Scientist: The target is the Transposon Ty3-I Gag-Pol polyprotein from Nephila pilipes, possibly just one domain of it: MAREQLKDSQLQDILAGSCPTSLVLQPLPVGQPPITLHCDVSMDRIRPFVPKMFRREIFNNLHALSHPGVRASLKMVAERYVWPSVRQDVVLWARTCLQCQRAKVSRHTRSEIGKSNRI

The starting nanobody is: QVQLVESGGGLVQPGGSLRLSCVDSRSSSGDYIPNWYRQAPGKERELVAALINEDFTNYADSVKGRFTISRDNAKNTVYLQMRDLKPEDTAVYYCNLLDLRRMRRLPWGQGTQVTVSS

Here is the predicted structure of the unmutated complex.
């Protein structure tokens, strides 16, 4: 993650001050052995900035635990991590989760007529 | 309950110097990142300085070259040496620690008032 932060153009724009943000990013020595990660320290929880290539994986890992709804998924991700489009990305990915869609279709079908899943 | 205690504030003339102190009773380890913040009346609390490690400190642009953050691990104390003070430096100054093991900020202390006025 640390190496990919340095390559992330959105992170570099924020560090250069060319993108308005409420984030307060600091390079912090995280882990053992310590690796420099840029993290948001504006809130009580310290949140690593996530490079683009890891964002979907982070969502998948958190969302797969209980398949929470859109707002709950956003809360889980955003309280632990930061990236510019986190709200848009999580809303999209939670709404298009195939497992959540299958459960939703099954509930709707079950209330009318018991049918097999269409997904 | 661990609390940070800031001291060393006061009234000083423009161009003067002060050294703020903060006693950290929780830890002498490098797992905590000490920071100084300040809050002027009617403004948001803003970062002034962060001591990331021996070779890297982060300063707000408005204080670069005038303020120096440092730490004495033997005394569990963090310092902010302020030089060439200006009226716009007038604020309540807060010491804070980032706990990187828990990925959390420690609770804020009460702060120490710095007033720069003739």
């Amino acid at each position: 993650m640390a190496r990919e932060q340095l390559k992330d153009s959105q992170l570099q724009d924020i560090l250069a001050g060319s993108c308005p943000t409420s984030l307060v990013l600091q390079p912090l020595p995280v882990g053992q052995p310590p690796i420099t990660l840029h993290c948001d320290v504006s809130m009580d929880r310290i949140r690593p900035f996530v490079p683009k290539m890891f964002r979907r994986e982070i969502f998948n890992n958190l969302h797969a635990l209980s398949h929470p709804g859109v707002r709950a998924s956003l809360k889980m991700v955003a309280e632990r991590y930061v990236w510019p489009s986190v709200r848009q990305d999580v809303v999209l990915w939670a709404r298009t989760c195939l497992q959540c869609q299958r459960a939703k279709v099954s509930r709707h079908t079950r209330s009318e007529i018991g049918k097999s899943n269409r997904i | 309950q661990v609390q940070l205690v800031e001291s060393g504030g006061g009234l000083v003339q423009p161009g003067g110097s002060l050294r703020l102190s903060c006693v950290d009773s929780r830890s002498s380890s490098g797992d905590y990142i000490p920071n100084w913040y300040r809050q002027a009346p009617g403004k948001e609390r803003e970062l002034v300085a962060a001591l990331i490690n021996e070779d890297f400190t982060n300063y707000a642009d408005s204080v670069k070259g005038r303020f120096t953050i440092s730490r004495d691990n033997a005394k569990n104390t963090v310092y902010l040496q302020m030089r060439d003070l200006k009226p716009e430096d007038t604020a309540v100054y807060y010491c804070n620690l980032l706990d990187l093991r828990r990925m959390r900020r420690l609770p804020w202390g009460q702060g120490t008032q710095v007033t720069v006025s003739s």

Colleague: All structures and binding effects here are model predictions, so experiments might show something different.

Scientist: Numbering sequentially along each chain, what does Ile33Ala/Leu100Ser do to the nanobody? Its Ile33 in CDR1 rests on target Pro29, and its Leu100 in CDR3 on target Leu28 and Pro29.

Colleague: Predicted affinity falls, and no reliable binding arrangement emerges. Both swaps shrink hydrophobic side chains, probably uncovering that nonpolar patch. The starting design remains the template, the best so far, on which new swaps are made.

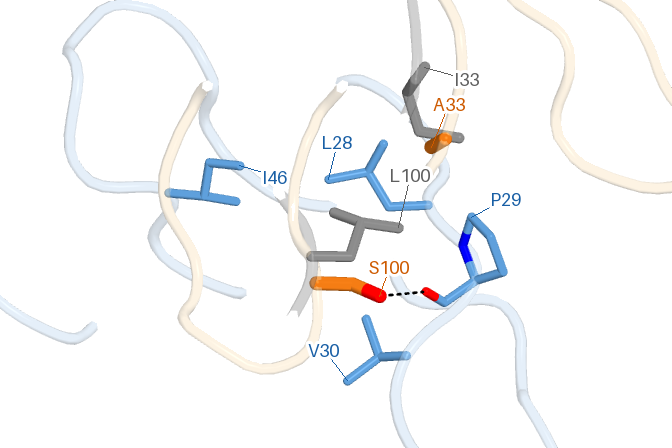
Ile33Ala/Leu100Ser near target Leu28 and Pro29, with old side chains gray, new ones orange and target residues blue. Here and below, any dashes link polar atoms that lie close in one sampled model; the description keeps to bonds found in a majority of the models.

Scientist: What about Ile33Val/Phe56Arg? Binder Phe56, in CDR2, lies against target Pro27.

Colleague: It is predicted to bind more tightly and becomes the template. Val33 settles against target Leu28, while Arg56 only grazes target Thr36. Valine preserves a branched hydrophobic contact, but these contacts don't clearly explain the gain.

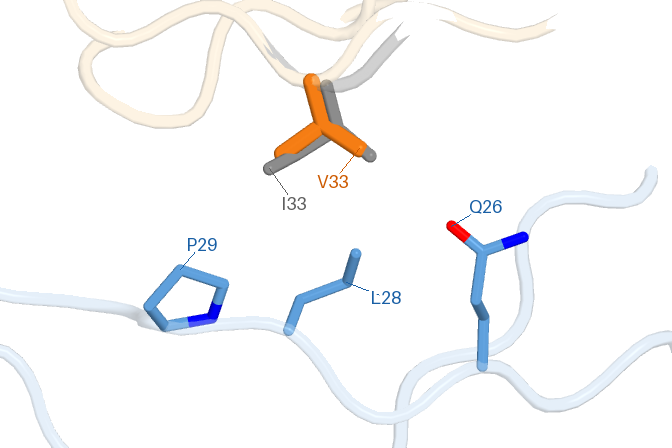
Ile33Val beside target Gln26, Leu28 and Pro29.

Scientist: And Leu98Pro/Met103Leu in CDR3? Leu98 meets target Leu28 and Ile46. Met103 touches target Val30, Ile46 and Pro48, and its backbone hydrogen-bonds to Ile46's.

Colleague: Predicted affinity falls sharply, leaving the placement uncertain. Proline may distort the loop, and branched leucine may fit poorly where flexible methionine lay.

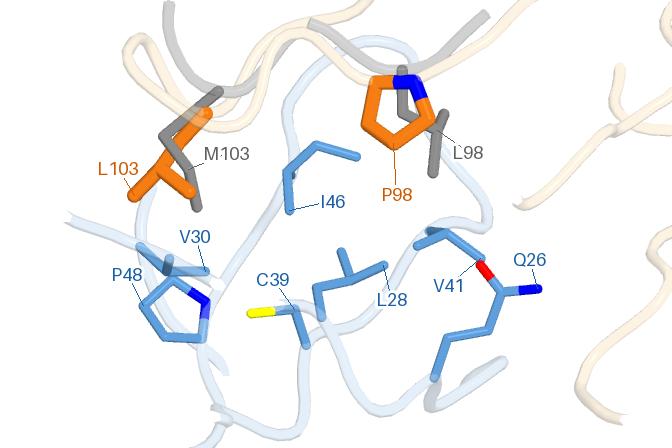
Leu98Pro/Met103Leu near target Leu28, Val30, Ile46 and Pro48.

Scientist: Asn35Gly/Leu100Ser changes a light contact with target Gln26, plus the leucine on target Leu28 and Pro29. How does it fare?

Colleague: It ranks far lower, with no dependable pose. Serine probably covers the hydrophobic patch poorly, and glycine offers Gln26 no side chain.

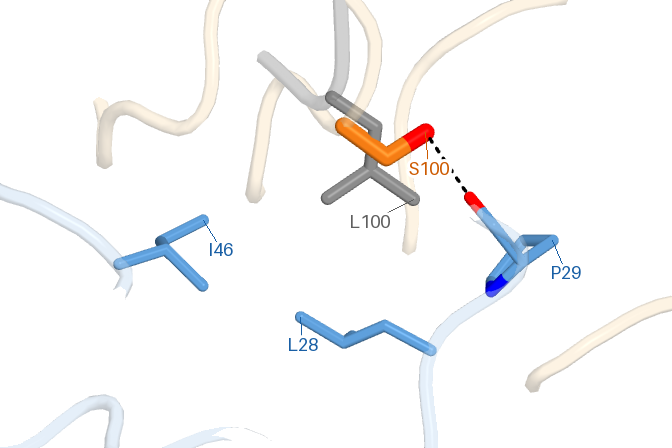
Leu100Ser near target Leu28, Pro29 and Ile46.

Scientist: Take Leu100Pro/Arg105Ser. Besides that leucine, it changes CDR3's Arg105, which hydrogen-bonds to target Val41's backbone, leans on target Asp44 and pairs with it backbone to backbone.

Colleague: That is predicted to be highly damaging, and the docking is unresolved. Proline restricts the loop, while serine probably cannot reach Val41 as arginine does.

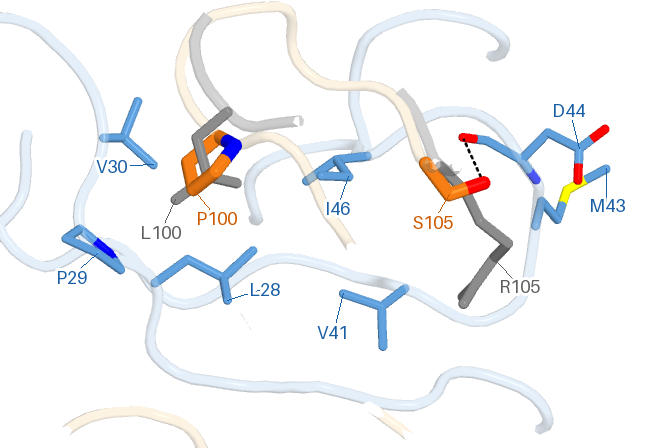
Leu100Pro/Arg105Ser near target Leu28, Pro29, Val41 and Asp44.

Scientist: How about Arg56Lys/Leu100Gln, at the binder's light contact with Thr36 and its contact with Leu28 and Pro29?

Colleague: Predicted binding is much weaker, without a trustworthy pose. Lysine keeps the charge, so I suspect glutamine's polar amide against nonpolar residues, though neither swap is isolated.

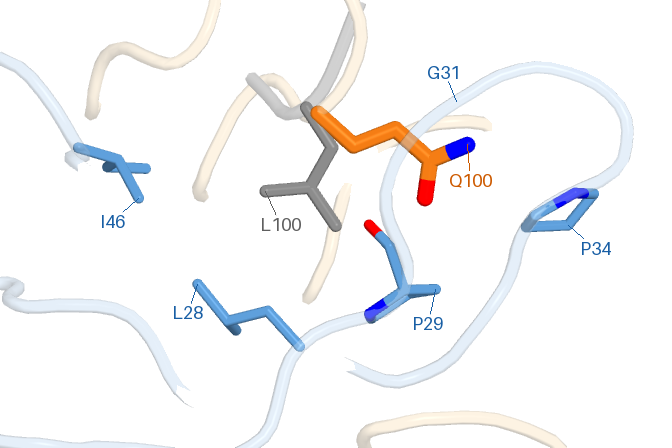
Leu100Gln near target Leu28, Pro29 and Ile46.

Scientist: Leu100Met/Arg105Tyr returns to the residues facing target Leu28 and Pro29, and Val41 and Asp44. What happens?

Colleague: Predicted affinity drops steeply, and the binder finds no clear position. Methionine stays hydrophobic, so either leucine's shape matters or losing arginine is enough.

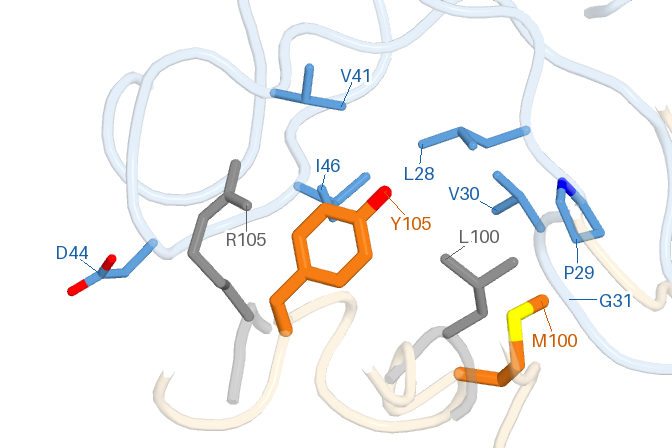
Leu100Met/Arg105Tyr near target Leu28, Pro29, Val41 and Asp44.

Scientist: And Ala50Gly/Arg104Lys? Ala50 in CDR2 brushes target Gln26, and Arg104 in CDR3 lies against the similarly charged target Arg45.

Colleague: The pair is predicted to be tolerated, ranking about level, so the template stays. Gly50 has no lasting contact, and Lys104 skims target Asp44, Arg45 and Ile46. Neither original side chain seems essential, and lysine leaves a positive charge near Arg45.

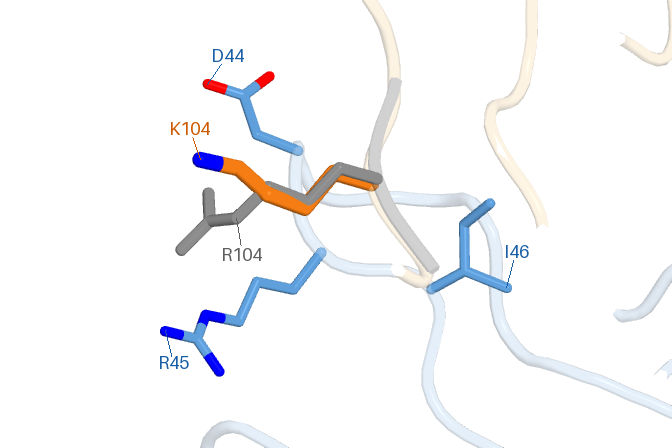
Arg104Lys beside target Asp44, Arg45 and Ile46.

Scientist: What about Asp99Glu/Arg105Gln? Asp99 in CDR3 just reaches target Ile46, while Arg105 holds Val41 and Asp44.

Colleague: It ranks far lower, with its placement in doubt. Glutamine can donate hydrogen bonds but is shorter and uncharged, which may matter beside acidic Asp44. The longer Glu99 could also contribute.

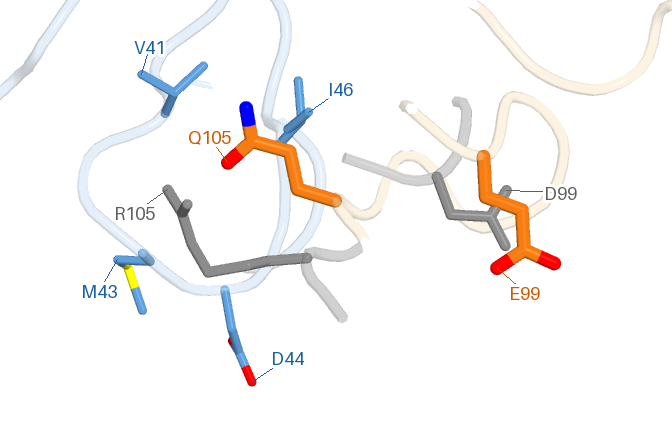
Asp99Glu/Arg105Gln near target Val41, Asp44 and Ile46.

Scientist: Next is Arg56Thr/Arg105Tyr, replacing the arginines by target Thr36 and by target Val41 and Asp44.

Colleague: Much weaker binding is predicted, and no convincing complex forms. Tyrosine's rigid ring probably cannot mimic Arg105's flexible, charged reach, though Thr56 may share the blame.

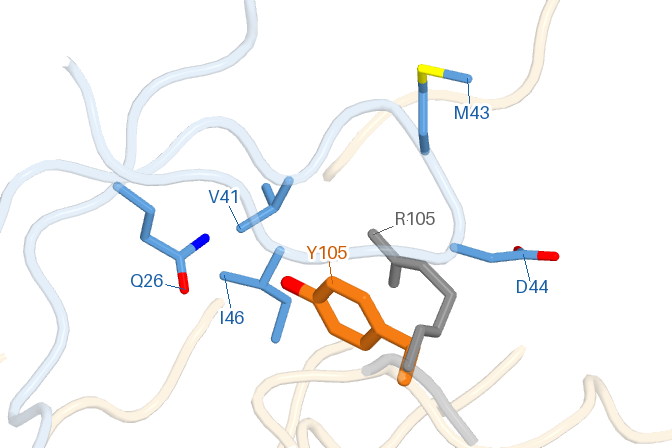
Arg105Tyr laid onto the earlier design's pose, near target Val41, Met43 and Asp44.

Scientist: And Leu100Ser/Arg105Leu, at the Leu28 and Pro29 patch and the target's Val41 to Asp44 loop?

Colleague: Predicted affinity plunges, with no settled pose. The chemistry looks mismatched at both sites: a small polar group faces hydrophobic residues, and a hydrocarbon replaces a hydrogen-bond donor.

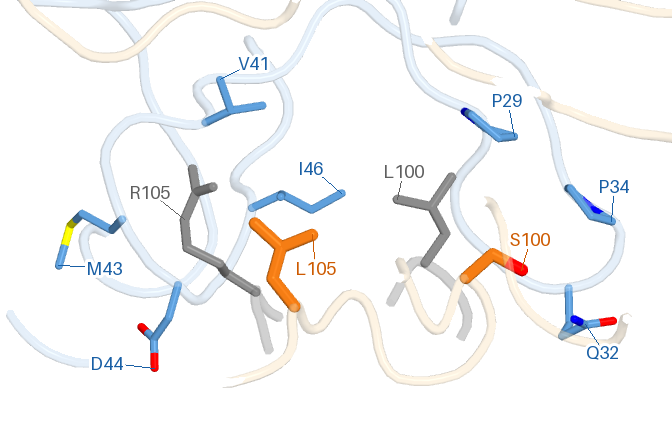
Leu100Ser/Arg105Leu near target Pro29, Val41 and Asp44.

Scientist: Arg56Phe/Arg105Asp restores the original phenylalanine where Arg56 grazes Thr36, and reverses the charge by Val41 and Asp44. The result?

Colleague: It is predicted to be severely damaging, and the geometry is unreliable. The starting design accommodated Phe56, so Asp105 is the likelier cause, perhaps through repulsion from target Asp44.

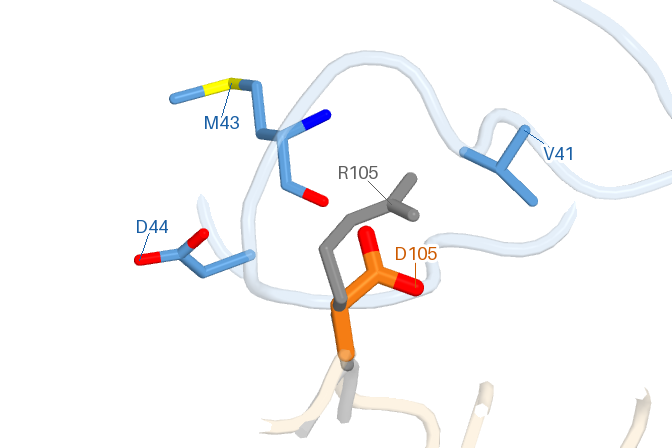
Arg105Asp laid onto the earlier design's pose, near target Val41, Met43 and Asp44.

Scientist: What of Val33Thr/Leu98Phe? Both binder residues touch target Leu28, and Leu98 also meets Ile46.

Colleague: This ranks much lower and yields no credible pose. Threonine brings a hydroxyl to a hydrophobic contact, and phenylalanine may be too bulky between Leu28 and Ile46.

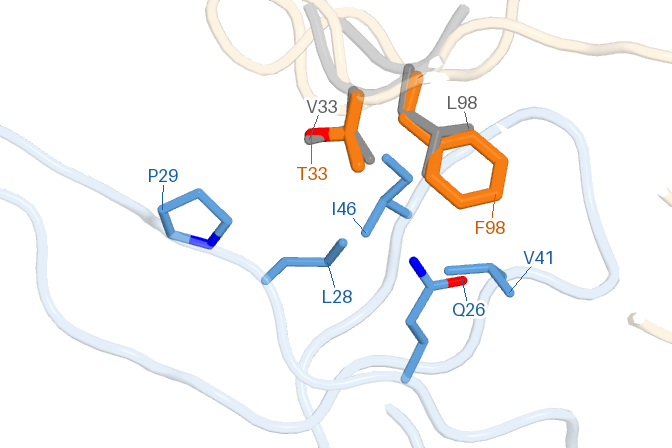
Val33Thr/Leu98Phe near target Leu28, Pro29 and Ile46.

Scientist: And Leu98Phe/Arg105Gln, changing the partner of Leu28 and Ile46 along with that of Val41 and Asp44?

Colleague: Predicted affinity falls a long way, and the orientation is unclear. Crowding at 98 and lost reach at 105 are both plausible. Each swap appeared in another poor design, but never alone.

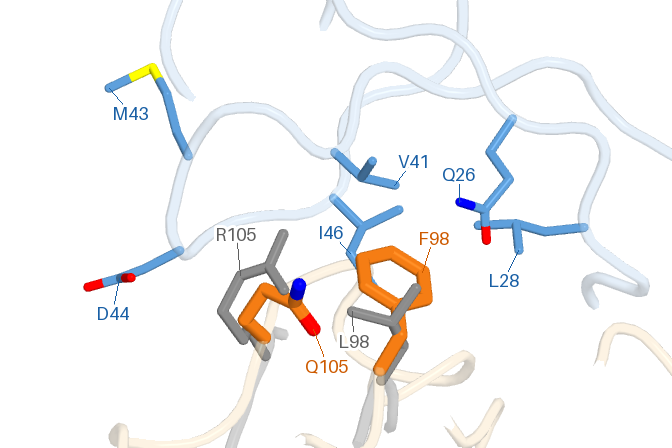
Leu98Phe/Arg105Gln laid onto the earlier design's pose, near target Leu28, Val41, Asp44 and Ile46.

Scientist: Consider Ile52Tyr/Leu106Ser. Ile52 in CDR2 rests on target Gln26 and Pro29, while Leu106 in CDR3 has no regular target contact.

Colleague: It is predicted to bind far more tightly and becomes the template. Tyr52 hydrogen-bonds to Gln26 and lies along target Gln26, Pro27 and Leu28. Binder Arg56 gains a hydrogen bond to Pro27's backbone and Leu98 reaches Val41, though Met103 loses Val30. Tyrosine's broad ring and polar tip seem to suit this strand. Ser106 makes no steady contact, but could help indirectly.

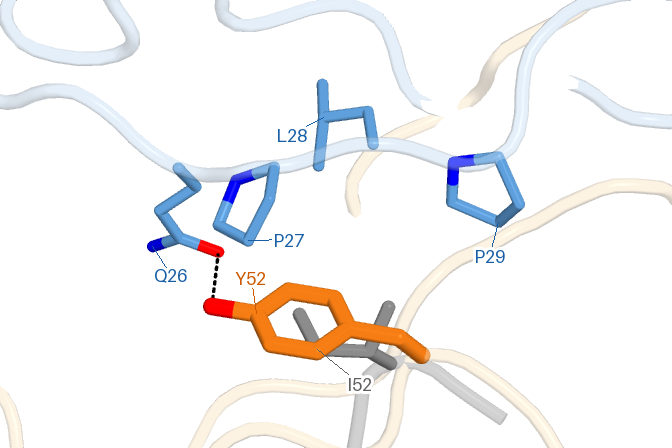
Ile52Tyr along target Gln26, Pro27, Leu28 and Pro29.

Scientist: What does Tyr52Arg/Leu98Ile do? It changes that tyrosine on Gln26 through Leu28, and the leucine touching Leu28, Val41 and Ile46.

Colleague: Predicted binding weakens greatly. Ile98 keeps the same partners, but Arg52 only brushes Pro27 and Pro29. The hydrogen bonds from binder Asn35 to Gln26 and Arg56 to Pro27 also vanish, suggesting that the ring supports its neighbors' contacts.

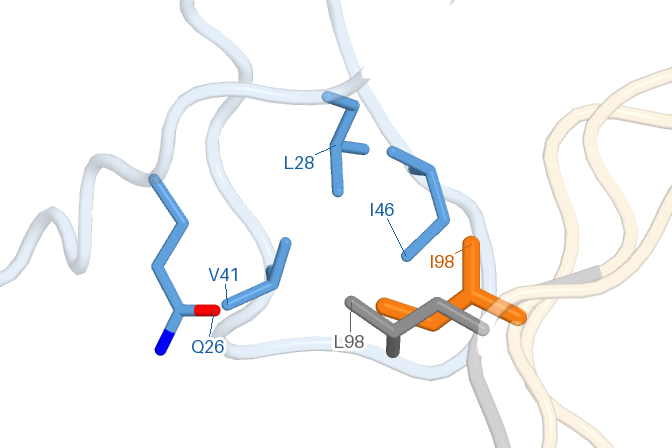
Leu98Ile near target Leu28, Val41 and Ile46.

Scientist: And Glu54Pro/Arg101Asp, in CDR2 and CDR3? Neither residue consistently touches the target.

Colleague: Predicted affinity is essentially unchanged, and the template stays. The new residues also remain off the interface, which probably explains why such drastic swaps are tolerated.

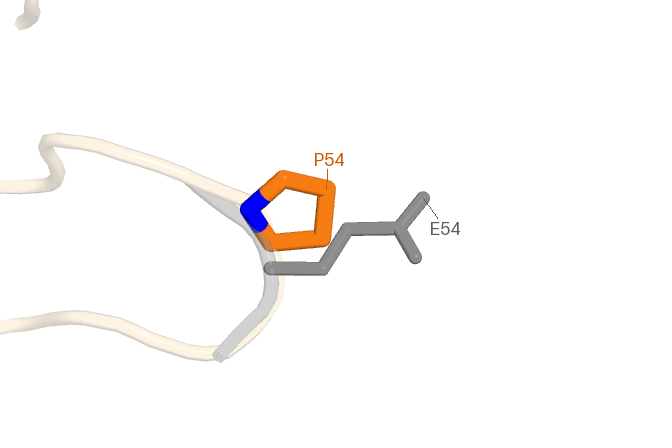
Glu54Pro, with no target residue close enough to be drawn.

Scientist: How does Arg56Tyr/Arg105Tyr fare? Arg56 now bonds to Pro27's backbone, and Arg105 touches target Met43 as well as Val41 and Asp44.

Colleague: It ranks far lower, with no well-defined pose. Tyrosine's hydroxyl may be unable to reproduce either arginine's bond to the target backbone.

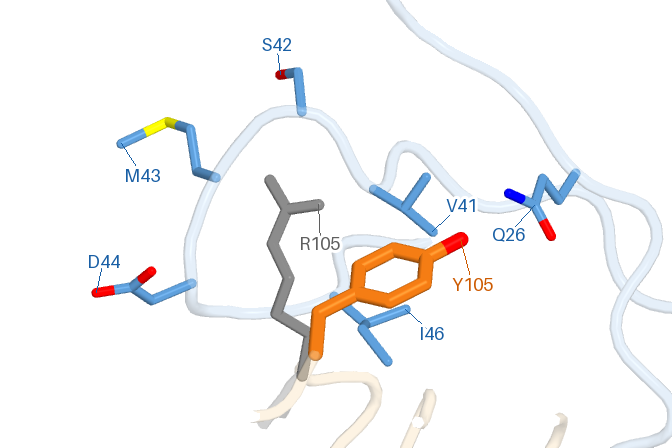
Arg105Tyr laid onto the earlier design's pose, near target Val41, Met43 and Asp44.

Scientist: And Arg56Phe/Arg105Tyr, at those same contacts with Pro27 and with Val41, Met43 and Asp44?

Colleague: A large loss of affinity is predicted, and the docking is again doubtful. Phenylalanine's ring cannot donate the bond to Pro27, and Tyr105 accompanies a steep fall whichever swap it is paired with.

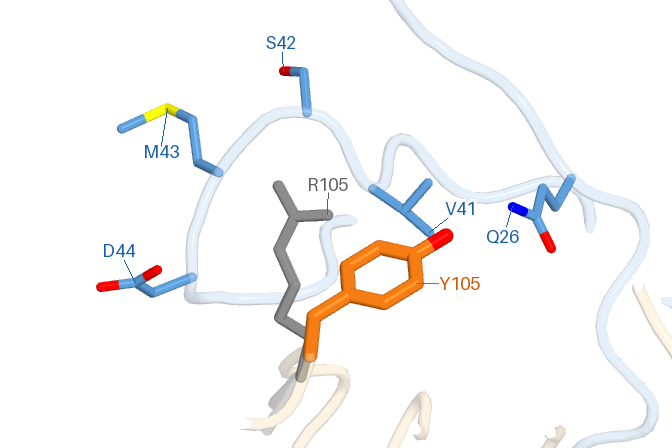
Arg105Tyr laid onto the earlier design's pose, beside target Val41, Ser42, Met43 and Asp44.

Scientist: Which design is best overall?

Colleague: The one carrying Ile33Val/Ile52Tyr/Phe56Arg/Leu106Ser. It ranks far higher than the start, with moderate confidence in its predicted interface: QVQLVESGGGLVQPGGSLRLSCVDSRSSSGDYVPNWYRQAPGKERELVAALYNEDRTNYADSVKGRFTISRDNAKNTVYLQMRDLKPEDTAVYYCNLLDLRRMRRSPWGQGTQVTVSS

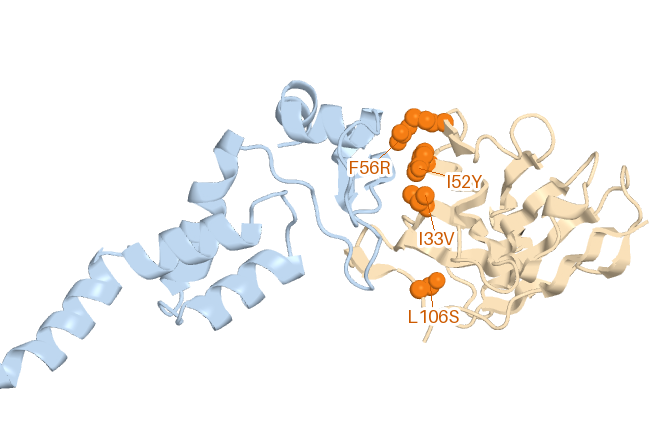
The final complex, with the target pale blue, the binder pale orange and side chains that differ from the start as orange spheres.

Scientist: So what does this target want from a binder?

Colleague: Along the target's Gln26 to Pro29 strand, the predictions favor binder Tyr52 for its ring and hydroxyl, with Asn35 bonding to Gln26 and Arg56 to Pro27's backbone. They favor aliphatic side chains on the hydrophobic surface: Val33 on Pro29, Leu100 on Leu28 and Pro29, and Leu98 on Leu28, Val41 and Ile46. At the target's loop, they favor Met103 against Ile46 and Pro48, and a long, positive Arg105 by Val41, Met43 and Asp44, both also pairing through their backbones. Binder positions 50, 54, 101 and 104 look more permissive.

They disfavor small or polar residues at 33 and 100, proline at 98 or 100, phenylalanine at 98, arginine at 52 and every replacement tried for Arg105. Since all swaps came in pairs, these individual preferences remain inferences.